# Substitutions in a nanobody designed against a mycobacterial haemophore domain protein

An arginine on a helical surface, with two glutamates close by, is the most distinctive residue of the site considered here. The target is a haemophore haem-binding domain-containing protein from Mycobacteriaceae, possibly a single domain of it, and the binder is a 124-residue nanobody. Nothing here is measured: every structure and outcome is a computed prediction.

Target sequence: MLFGGSAMAFAQPTPAPPPPAPAAPPPGCTAADLAQASGVVGTATGQYLFTHPDVNNFFTSLRGLPNEELRGRVQTYMDANPQVQAELNAIRQPVTDLRNRCDAPAPLDR

Starting nanobody: QVQLVESGGGLVQAGGSLKVSCAASGRTVSSLFMAWFRQAPGKEREFVSGIFDDGITFYADSVKGRFTISRDNTKNTVSLQMDSLKPEDTAVYYCAASTDLTGSLTSPDKQDYWGQGTQVTVSS

Predicted structure:
């Protein structure tokens, strides 16, 4: 006889239903997926920098700069070195692809 | 008020070397982003090389490994040593400077001061 637990469940209906649970993320869009993609990108970036000393030296030189100057120097470097920009963008593709699949803005987002 | 005056241009054969210099007045070169741009006939002015106030240097891909920018704070000058010159390097070379060290400094629009230019001609 389960009337003890069942009686309590039936005796107190709530005035409003609880809010719906958040929708499950799309497949491949979990926190683990992002962490894994970020790890792959981090490892590949490190390997790239170790084999390209000029690029590594540039990024190392940014240490201690204020954020606005750091952003400007990175933009100046990439504009002057479009092949490096293309190679680094290709290395970052796993995170970029995940972001595009999982975080796409609403169609009317301006 | 910053004035920039280039010198050292001339005619040189392909494979040769040339050094252009830029003398600044009104402000020390160590407080500015200093750059060289060039303009060939019928083309837009393009970034060649730059040096930030802390001495970090940048080069366009087309000149990397052949050109060297340097700064002499005692003479208040910035120089561009151009080695292994090609006919495609023929242009008027302009010294430029910017006081705003943010944003992309390869753009001519970011430069606050310009010199008059010096002609470099590379014959085959």
């Amino acid at each position: 006889m389960l009337f003890g637990g069942s009686a309590m469940a039936f005796a107190q209906p709530t005035p409003a239903p609880p809010p719906p649970a958040p929708a499950a993320p799309p497949p491949g869009c979990t926190a683990a997926d992002l962490a894994q993609a970020s790890g792959v990108v981090g490892t590949a970036t490190g390997q790239y920098l170790f084999t390209h000393p000029d690029v590594n030296n540039f990024f190392t030189s940014l240490r201690g700069l204020p954020n606005e100057e750091l952003r400007g120097r990175v933009q100046t470097y990439m504009d002057a070195n479009p092949q490096v920009q293309a190679e680094l963008n290709a290395i970052r593709q796993p995170v970029t692809d995940l972001r595009n699949r999982c975080d796409a803005p609403a169609p009317l987002d301006r | 008020q910053v004035q920039l005056v280039e010198s050292g241009g001339g005619l040189v054969q392909a494979g040769g070397s040339l050094k252009v210099s830029c003398a600044a007045s009104g402000r020390t070169v160590s407080s500015l982003f200093m750059a060289w741009f060039r303009q060939a006939p019928g083309k837009e002015r393009e970034f060649v090389s730059g040096i930030f106030d802390d001495g970090i240097t940048f080069y366009a891909d087309s000149v990397k490994g052949r050109f060297t920018i340097s700064r002499d704070n005692t003479k208040n000058t910035v120089s561009l040593q151009m080695d292994s010159l090609k006919p495609e390097d023929t242009a008027v070379y302009y010294c430029a400077a910017s006081t705003d060290l943010t944003g992309s400094l390869t753009s001519p629009d970011k430069q606050d001061y310009w010199g008059q230019g010096t002609q470099v001609t590379v014959s085959s």

Numbering is sequential along each chain, without an antibody numbering scheme. In the starting model, the binder's CDR2 meets target Arg73 through Phe52, Asp53 and Asp54, while its CDR3 lies along the target from Glu68 to Ala80. Binder framework residues reach target Asp54, Ala80 and Asn81. Both chains have an Asp54 and a Phe58.

All substitutions are in the binder. Each mutant is made from, and compared with, the parent sequence, meaning the best design up to that point.

## 1. T102P

Introduced into the parent sequence, T102P produces a large predicted loss in binding. Thr102 in CDR3 rests against target Glu68, whereas the proline mutant cannot be placed reliably on the target. Proline removes a backbone NH and restricts the chain, which may distort the loop.

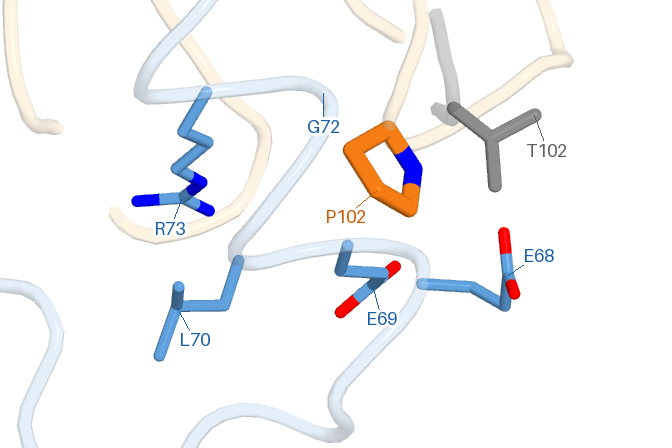
T102P is overlaid on the parent pose near target Glu68, Glu69 and Arg73, with the old side chain gray, the new one orange and target residues blue. In every panel, a dashed line is a polar contact in that particular model; only those that persist from model to model count as bonds in the text.

## 2. F52L+L105Y

With F52L+L105Y, the complex is expected to form far less readily. In the parent, Phe52 of CDR2 lies against target Arg73, and the backbone of CDR3 Leu105 hydrogen-bonds to target Thr76. The mutant has no dependable binding mode. Less surface against the arginine or extra bulk at 105 could be responsible.

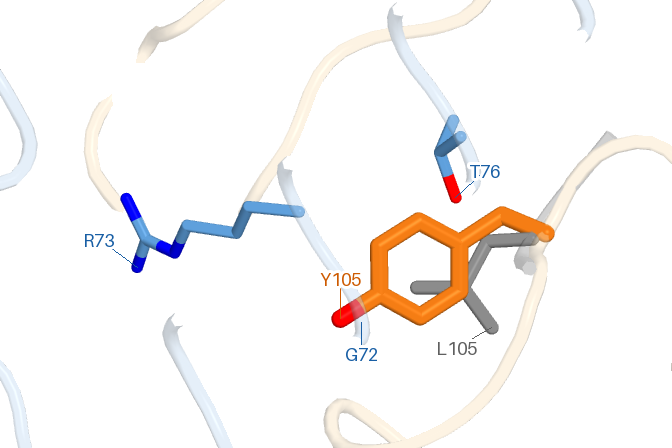
L105Y is shown with target Gly72, Arg73 and Thr76.

## 3. Y59S+L101I

Carrying Y59S+L101I, the nanobody is predicted to bind more strongly than its parent. Tyr59 in CDR2 only grazes target Ala80 and Asn81, while Ser59 makes a backbone hydrogen bond to Asn81. In CDR3, Ile101 keeps the leucine's contact with target Glu69, and binder Phe58 gains contact with target Ala80. CDR2 may be settling closer to the end of the helix, though neither substitution can be credited alone. Both are carried forward.

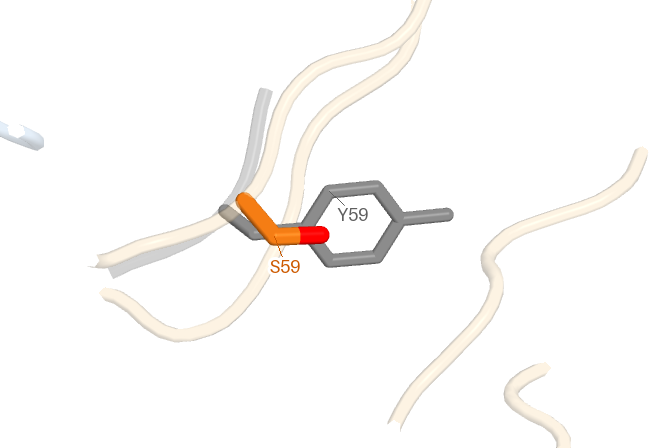
Y59S is shown with no target residue near enough to be drawn.

## 4. I56N+S59Y

The model indicates that I56N+S59Y greatly weakens the interface. The parent's Ile56, in CDR2, sits against target Ser61, and its Ser59 bonds to target Asn81 through the backbone. The mutant's position on the target is uncertain. Since the starting design accommodates Tyr59, suspicion falls on the polar residue at 56, but that change is not isolated.

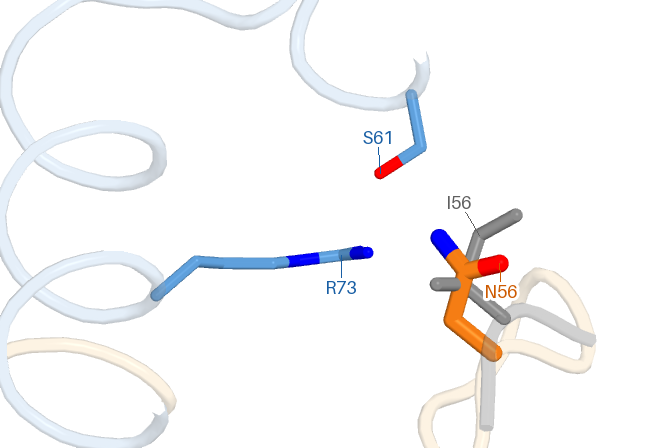
I56N is shown with target Ser61 and Arg73.

## 5. D54N

D54N produces a steep drop in predicted binding. Binder Asp54 forms a salt bridge with target Arg73, and no reliable complex emerges with asparagine there. The amide has a similar size but no charge, so the lost attraction plausibly matters in this particular parent.

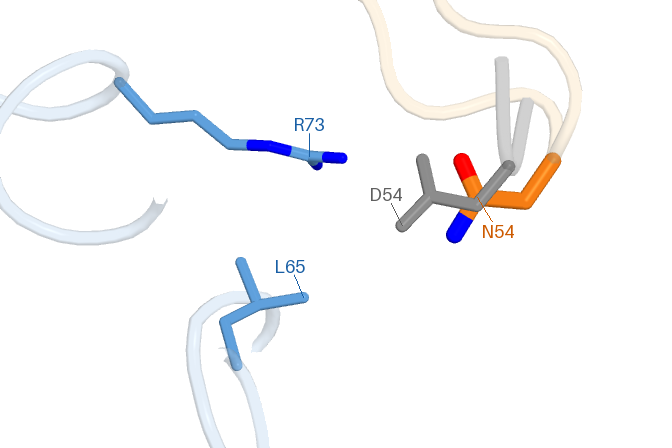
D54N is overlaid on the parent pose beside target Leu65 and Arg73.

## 6. D54G+I56M

If the binder undergoes D54G+I56M, its complex is expected to form much less readily. Glycine removes the side chain that pairs with target Arg73, and methionine replaces the branched isoleucine beside target Ser61. The model finds no convincing placement. Both substitutions add flexibility to CDR2, which may contribute.

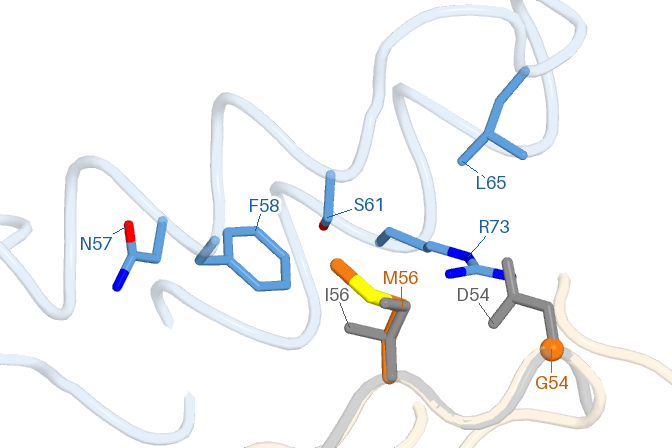
D54G+I56M is overlaid on the parent pose near target Phe58, Ser61 and Arg73.

## 7. S59F+S104A

The S59F+S104A mutant is predicted to be a far weaker binder than its parent. Ser59 has a backbone bond to target Asn81, while Ser104 in CDR3 touches target Gln75 and hydrogen-bonds to Asp79. The mutant's binding mode is unresolved. Alanine lacks a hydroxyl to offer the carboxylate, but the returning bulk at 59 may also count.

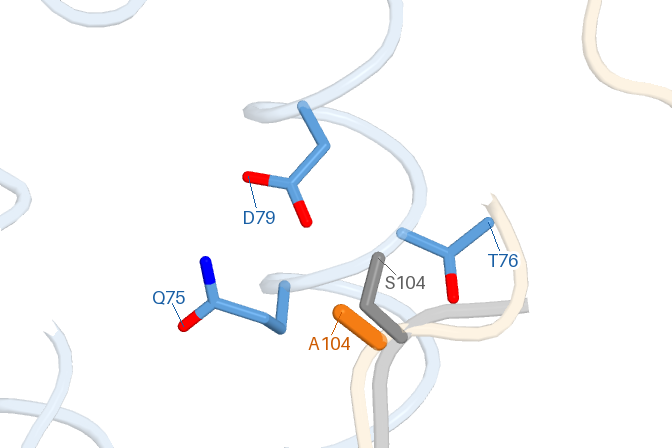
S104A is shown with target Gln75, Thr76 and Asp79.

## 8. S107K

According to the model, S107K strengthens the interface. Ser107 in CDR3 has no persistent target contact, and Lys107 only brushes target Asp79. Attraction between the opposite charges may help, although no salt bridge appears.

The larger changes lie elsewhere. Binder Phe33 now meets target Arg73, and binder Phe52 reaches target Phe58 and Thr76. Binder Phe47 and Asp61 lose their contacts with target Ala80, and the bond from Ser59 to target Asn81 disappears. This suggests a small shift of the nanobody that improves packing around the arginine. S107K joins the parent sequence.

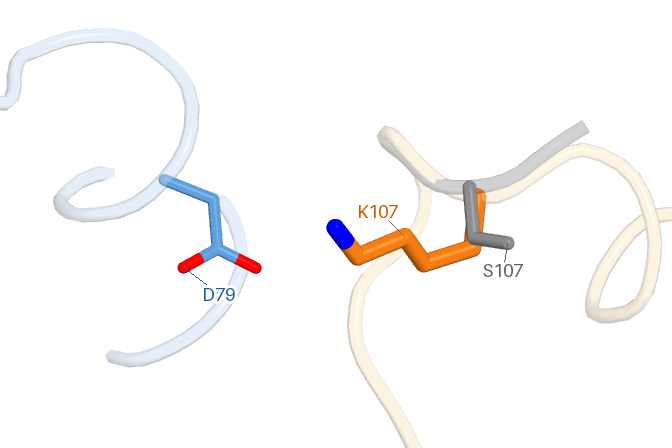
S107K is shown with target Asp79.

## 9. F33Y

Placed in the new parent, F33Y causes a large computed loss in binding. Phe33 in CDR1 lies against target Arg73, but the tyrosine mutant yields no trustworthy complex. The only addition is a hydroxyl, suggesting that the ring's tip has little room or lacks a polar partner.

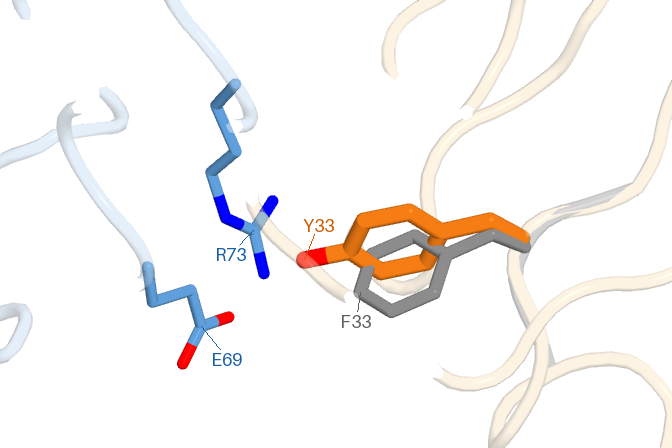
F33Y is overlaid on the parent pose beside target Glu69 and Arg73.

## 10. I101H

With I101H, the complex is predicted to form far less readily. Ile101 by now contacts target Glu69, Gly72 and Arg73, and histidine retains only Glu69. Binder Phe33 also leaves the arginine, binder Phe52 leaves target Phe58, and framework Lys64 loses its hydrogen bond to the backbone of target Ala80. A flat, polar ring apparently fits less well than an aliphatic side chain in the hollow that glycine leaves on the helix.

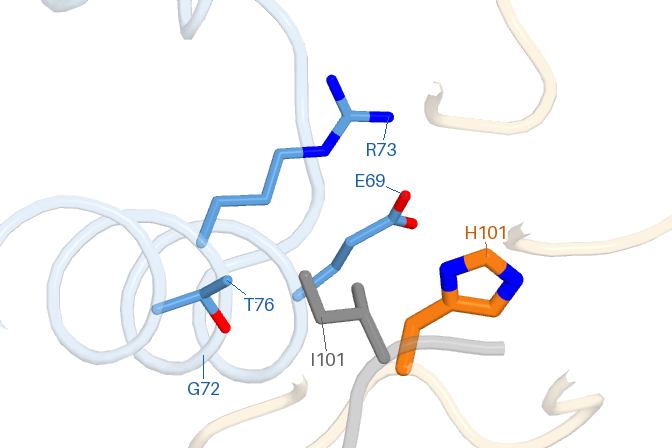
I101H is shown with target Glu69, Gly72, Arg73 and Thr76.

## 11. G103E

Carrying G103E, the nanobody is expected to be a much weaker binder. Gly103 in CDR3 lightly touches target Gly72 and Thr76, whereas Glu103 makes a backbone hydrogen bond to Thr76. Binder Phe47, Thr102 and Thr106 regain contacts with target Ala80, Glu68 and Thr76, respectively. However, binder Phe33 loses target Arg73, Asp61 loses target Pro82, and Lys64 loses its bond to target Ala80. The interface seems to drift back toward its starting arrangement, perhaps because the loop needs glycine's small size or flexibility.

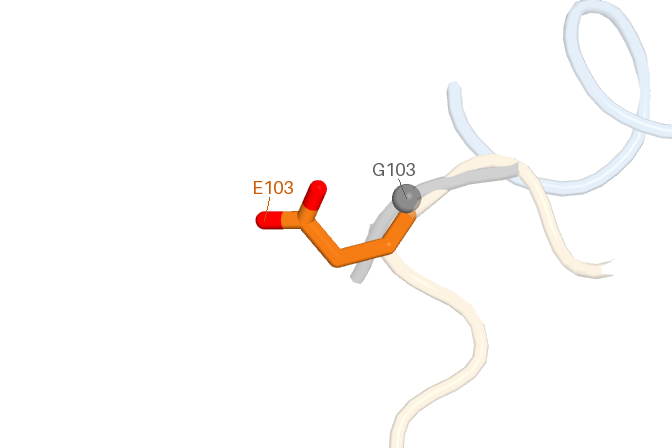
G103E is shown without target residues, none being close enough to draw.

## 12. F58L+T106S

In the model, F58L+T106S severely weakens the interface. Binder Phe58 covers target Thr76 and Ala80, and Thr106 of CDR3 leans on target Asp79. The mutant cannot be positioned with confidence. Both side chains shrink, so reduced packing along the helix is a likely cause.

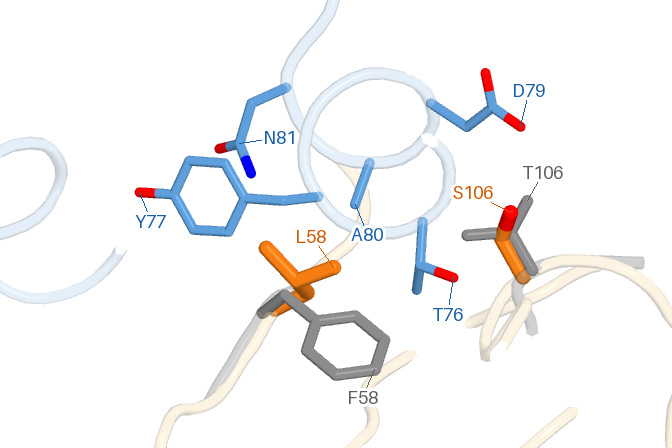
F58L+T106S is overlaid on the parent pose near target Thr76, Asp79 and Ala80.

## 13. F52M+D54N

Introduced together, F52M+D54N produce a predicted gain in binding. Met52 preserves the phenylalanine's contacts with target Phe58, Arg73 and Thr76. Asn54 gives up the salt bridge to Arg73 and hydrogen-bonds to target Ser61 instead. Binder Asp53 also no longer sits close to the like charge of target Glu69.

D54N alone is strongly unfavorable in mutant 5, so its effect appears to depend on context. Flexible Met52 may let the loop adjust, or S107K may already have altered the geometry. Both substitutions enter the parent sequence.

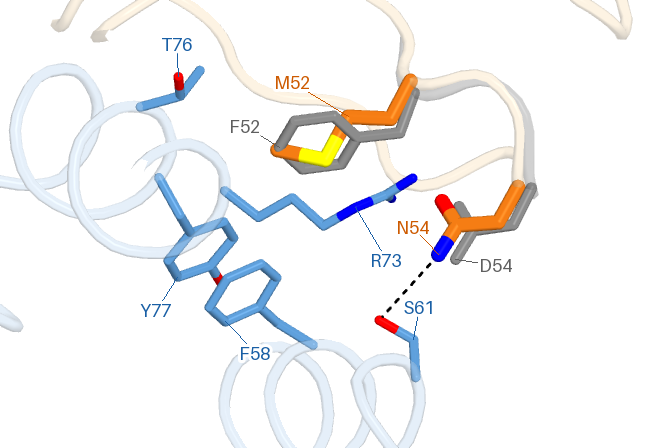
F52M+D54N is shown with target Phe58, Ser61, Arg73 and Thr76.

## 14. D53G+S104N

After D53G+S104N, the complex is expected to form much less readily. Glycine removes Asp53's salt bridge to target Arg73, and asparagine replaces the small serine that meets target Gln75 and Asp79. No well-defined complex results. With position 54 already neutral, CDR2 is left without an acidic partner for the arginine, although crowding at 104 could contribute.

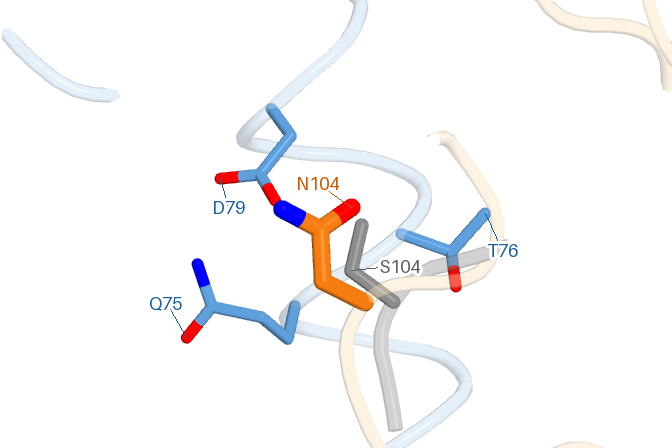
S104N is overlaid on the parent pose beside target Gln75, Thr76 and Asp79.

## 15. I101L+T106I

With I101L+T106I, the nanobody is predicted to bind far more weakly. The parent's Ile101 spans target Glu69, Gly72 and Arg73, and its Thr106 touches target Asp79. The model does not settle on a placement for the mutant. Leucine is accommodated in the starting design, so a wholly nonpolar residue beside the aspartate may be the problem, though the effects are not separated.

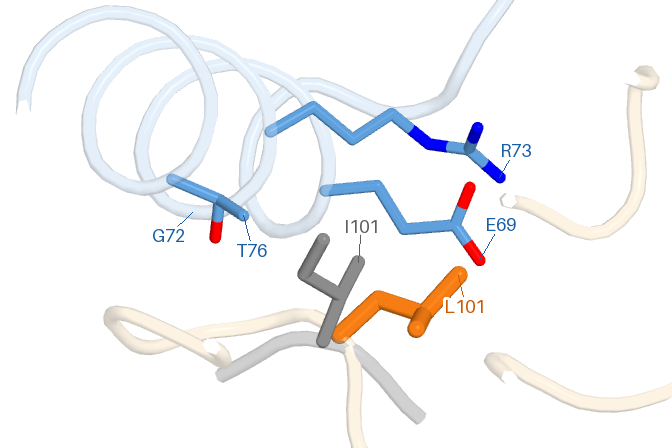
I101L is shown with target Glu69, Gly72, Arg73 and Thr76.

## 16. F58T

The model suggests that F58T weakens the interface, though not drastically. Threonine keeps the contact with target Ala80 and adds a hydrogen bond to target Asn81, but loses the phenylalanine's packing on target Thr76. Binder Thr106 gains a hydrogen bond to target Asp79, while Asp53 again approaches target Glu69. The new bonds apparently fail to offset the missing ring and renewed repulsion.

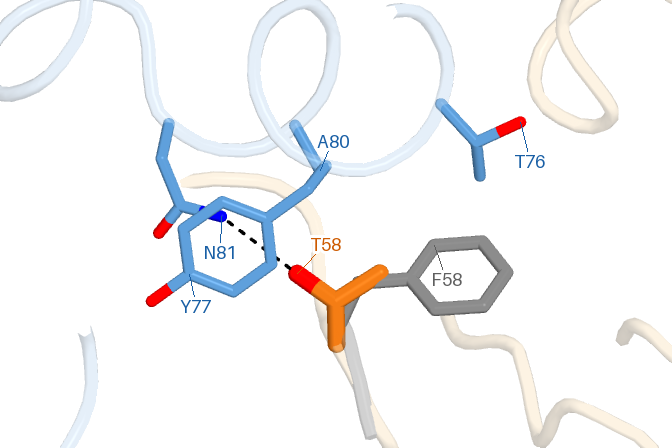
F58T is shown with target Thr76, Tyr77, Ala80 and Asn81.

## 17. M52L+I56L

M52L+I56L produces a major loss in predicted binding. Met52 contacts target Phe58, Arg73 and Thr76, whereas Leu52 merely skims the arginine. Ile56 lies against target Phe58, Ser61 and Tyr77, whereas Leu56 only grazes the first two. Binder Phe58 picks up target Phe58 and Tyr77, and Leu105 packs against target Thr76, but binder Phe33 loses Arg73. Since all these replacements remain hydrophobic, side-chain shape is the likely explanation.

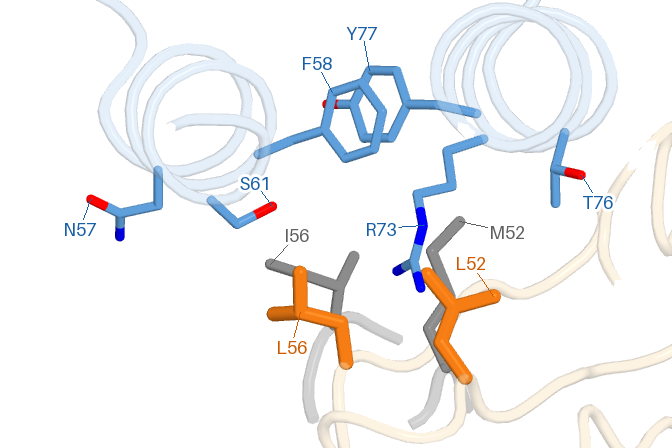
M52L+I56L is shown with target Phe58, Ser61, Arg73, Thr76 and Tyr77.

## 18. D53S+F58S

If the binder undergoes D53S+F58S, its complex is predicted to form far less readily. The serines replace both the charge that pairs with target Arg73 and the ring that covers target Thr76 and Ala80. The mutant has no credible binding mode. Mutant 16 suggests a cost for losing the ring, and losing the salt bridge probably adds to it.

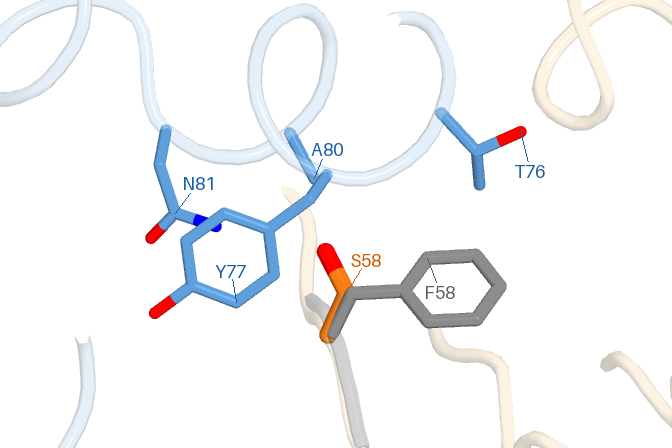
F58S is overlaid on the parent pose near target Thr76, Tyr77, Ala80 and Asn81.

## The best design and what the predictions favor

The best design is mutant 13, carrying F52M+D54N+Y59S+L101I+S107K. Its interface is modelled with confidence, and its predicted binding is far better than that of the starting nanobody.

Final sequence: QVQLVESGGGLVQAGGSLKVSCAASGRTVSSLFMAWFRQAPGKEREFVSGIMDNGITFSADSVKGRFTISRDNTKNTVSLQMDSLKPEDTAVYYCAASTDITGSLTKPDKQDYWGQGTQVTVSS

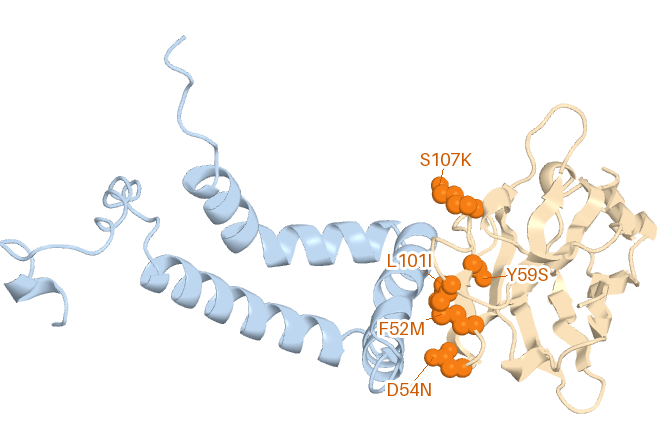
The whole final complex is shown with the target pale blue, the binder pale orange and side chains that differ from the start as orange spheres.

The predictions favor enclosing target Arg73 with binder Phe33, Met52 and Ile101, with Asp53 supplying the opposite charge. Position 54 can be a neutral amide bonded to target Ser61, but this is favorable only in the design that also has Met52 and Lys107. Beside the arginine, they favor branched Ile56 against target Phe58, Ser61 and Tyr77, and an aromatic ring at binder position 58 over target Thr76 and Ala80.

In CDR3, the preferred arrangement keeps Gly103, the backbone bond from Leu105 to target Thr76, and small hydroxyl-bearing Ser104 and Thr106 at target Asp79, with Lys107 nearby. Framework Lys64 secures the edge at target Ala80 and Asn81.

Single substitutions argue against tyrosine at 33, threonine at 58, histidine at 101, proline at 102 and glutamate at 103. Paired substitutions, less conclusively, argue against leucine at 52, removing the charge at 53, and replacing Ile56, Ser104 or Thr106. Overall, the predictions favor close packing around Arg73 and Thr76, and an extra hydrogen bond does not appear to compensate for losing it.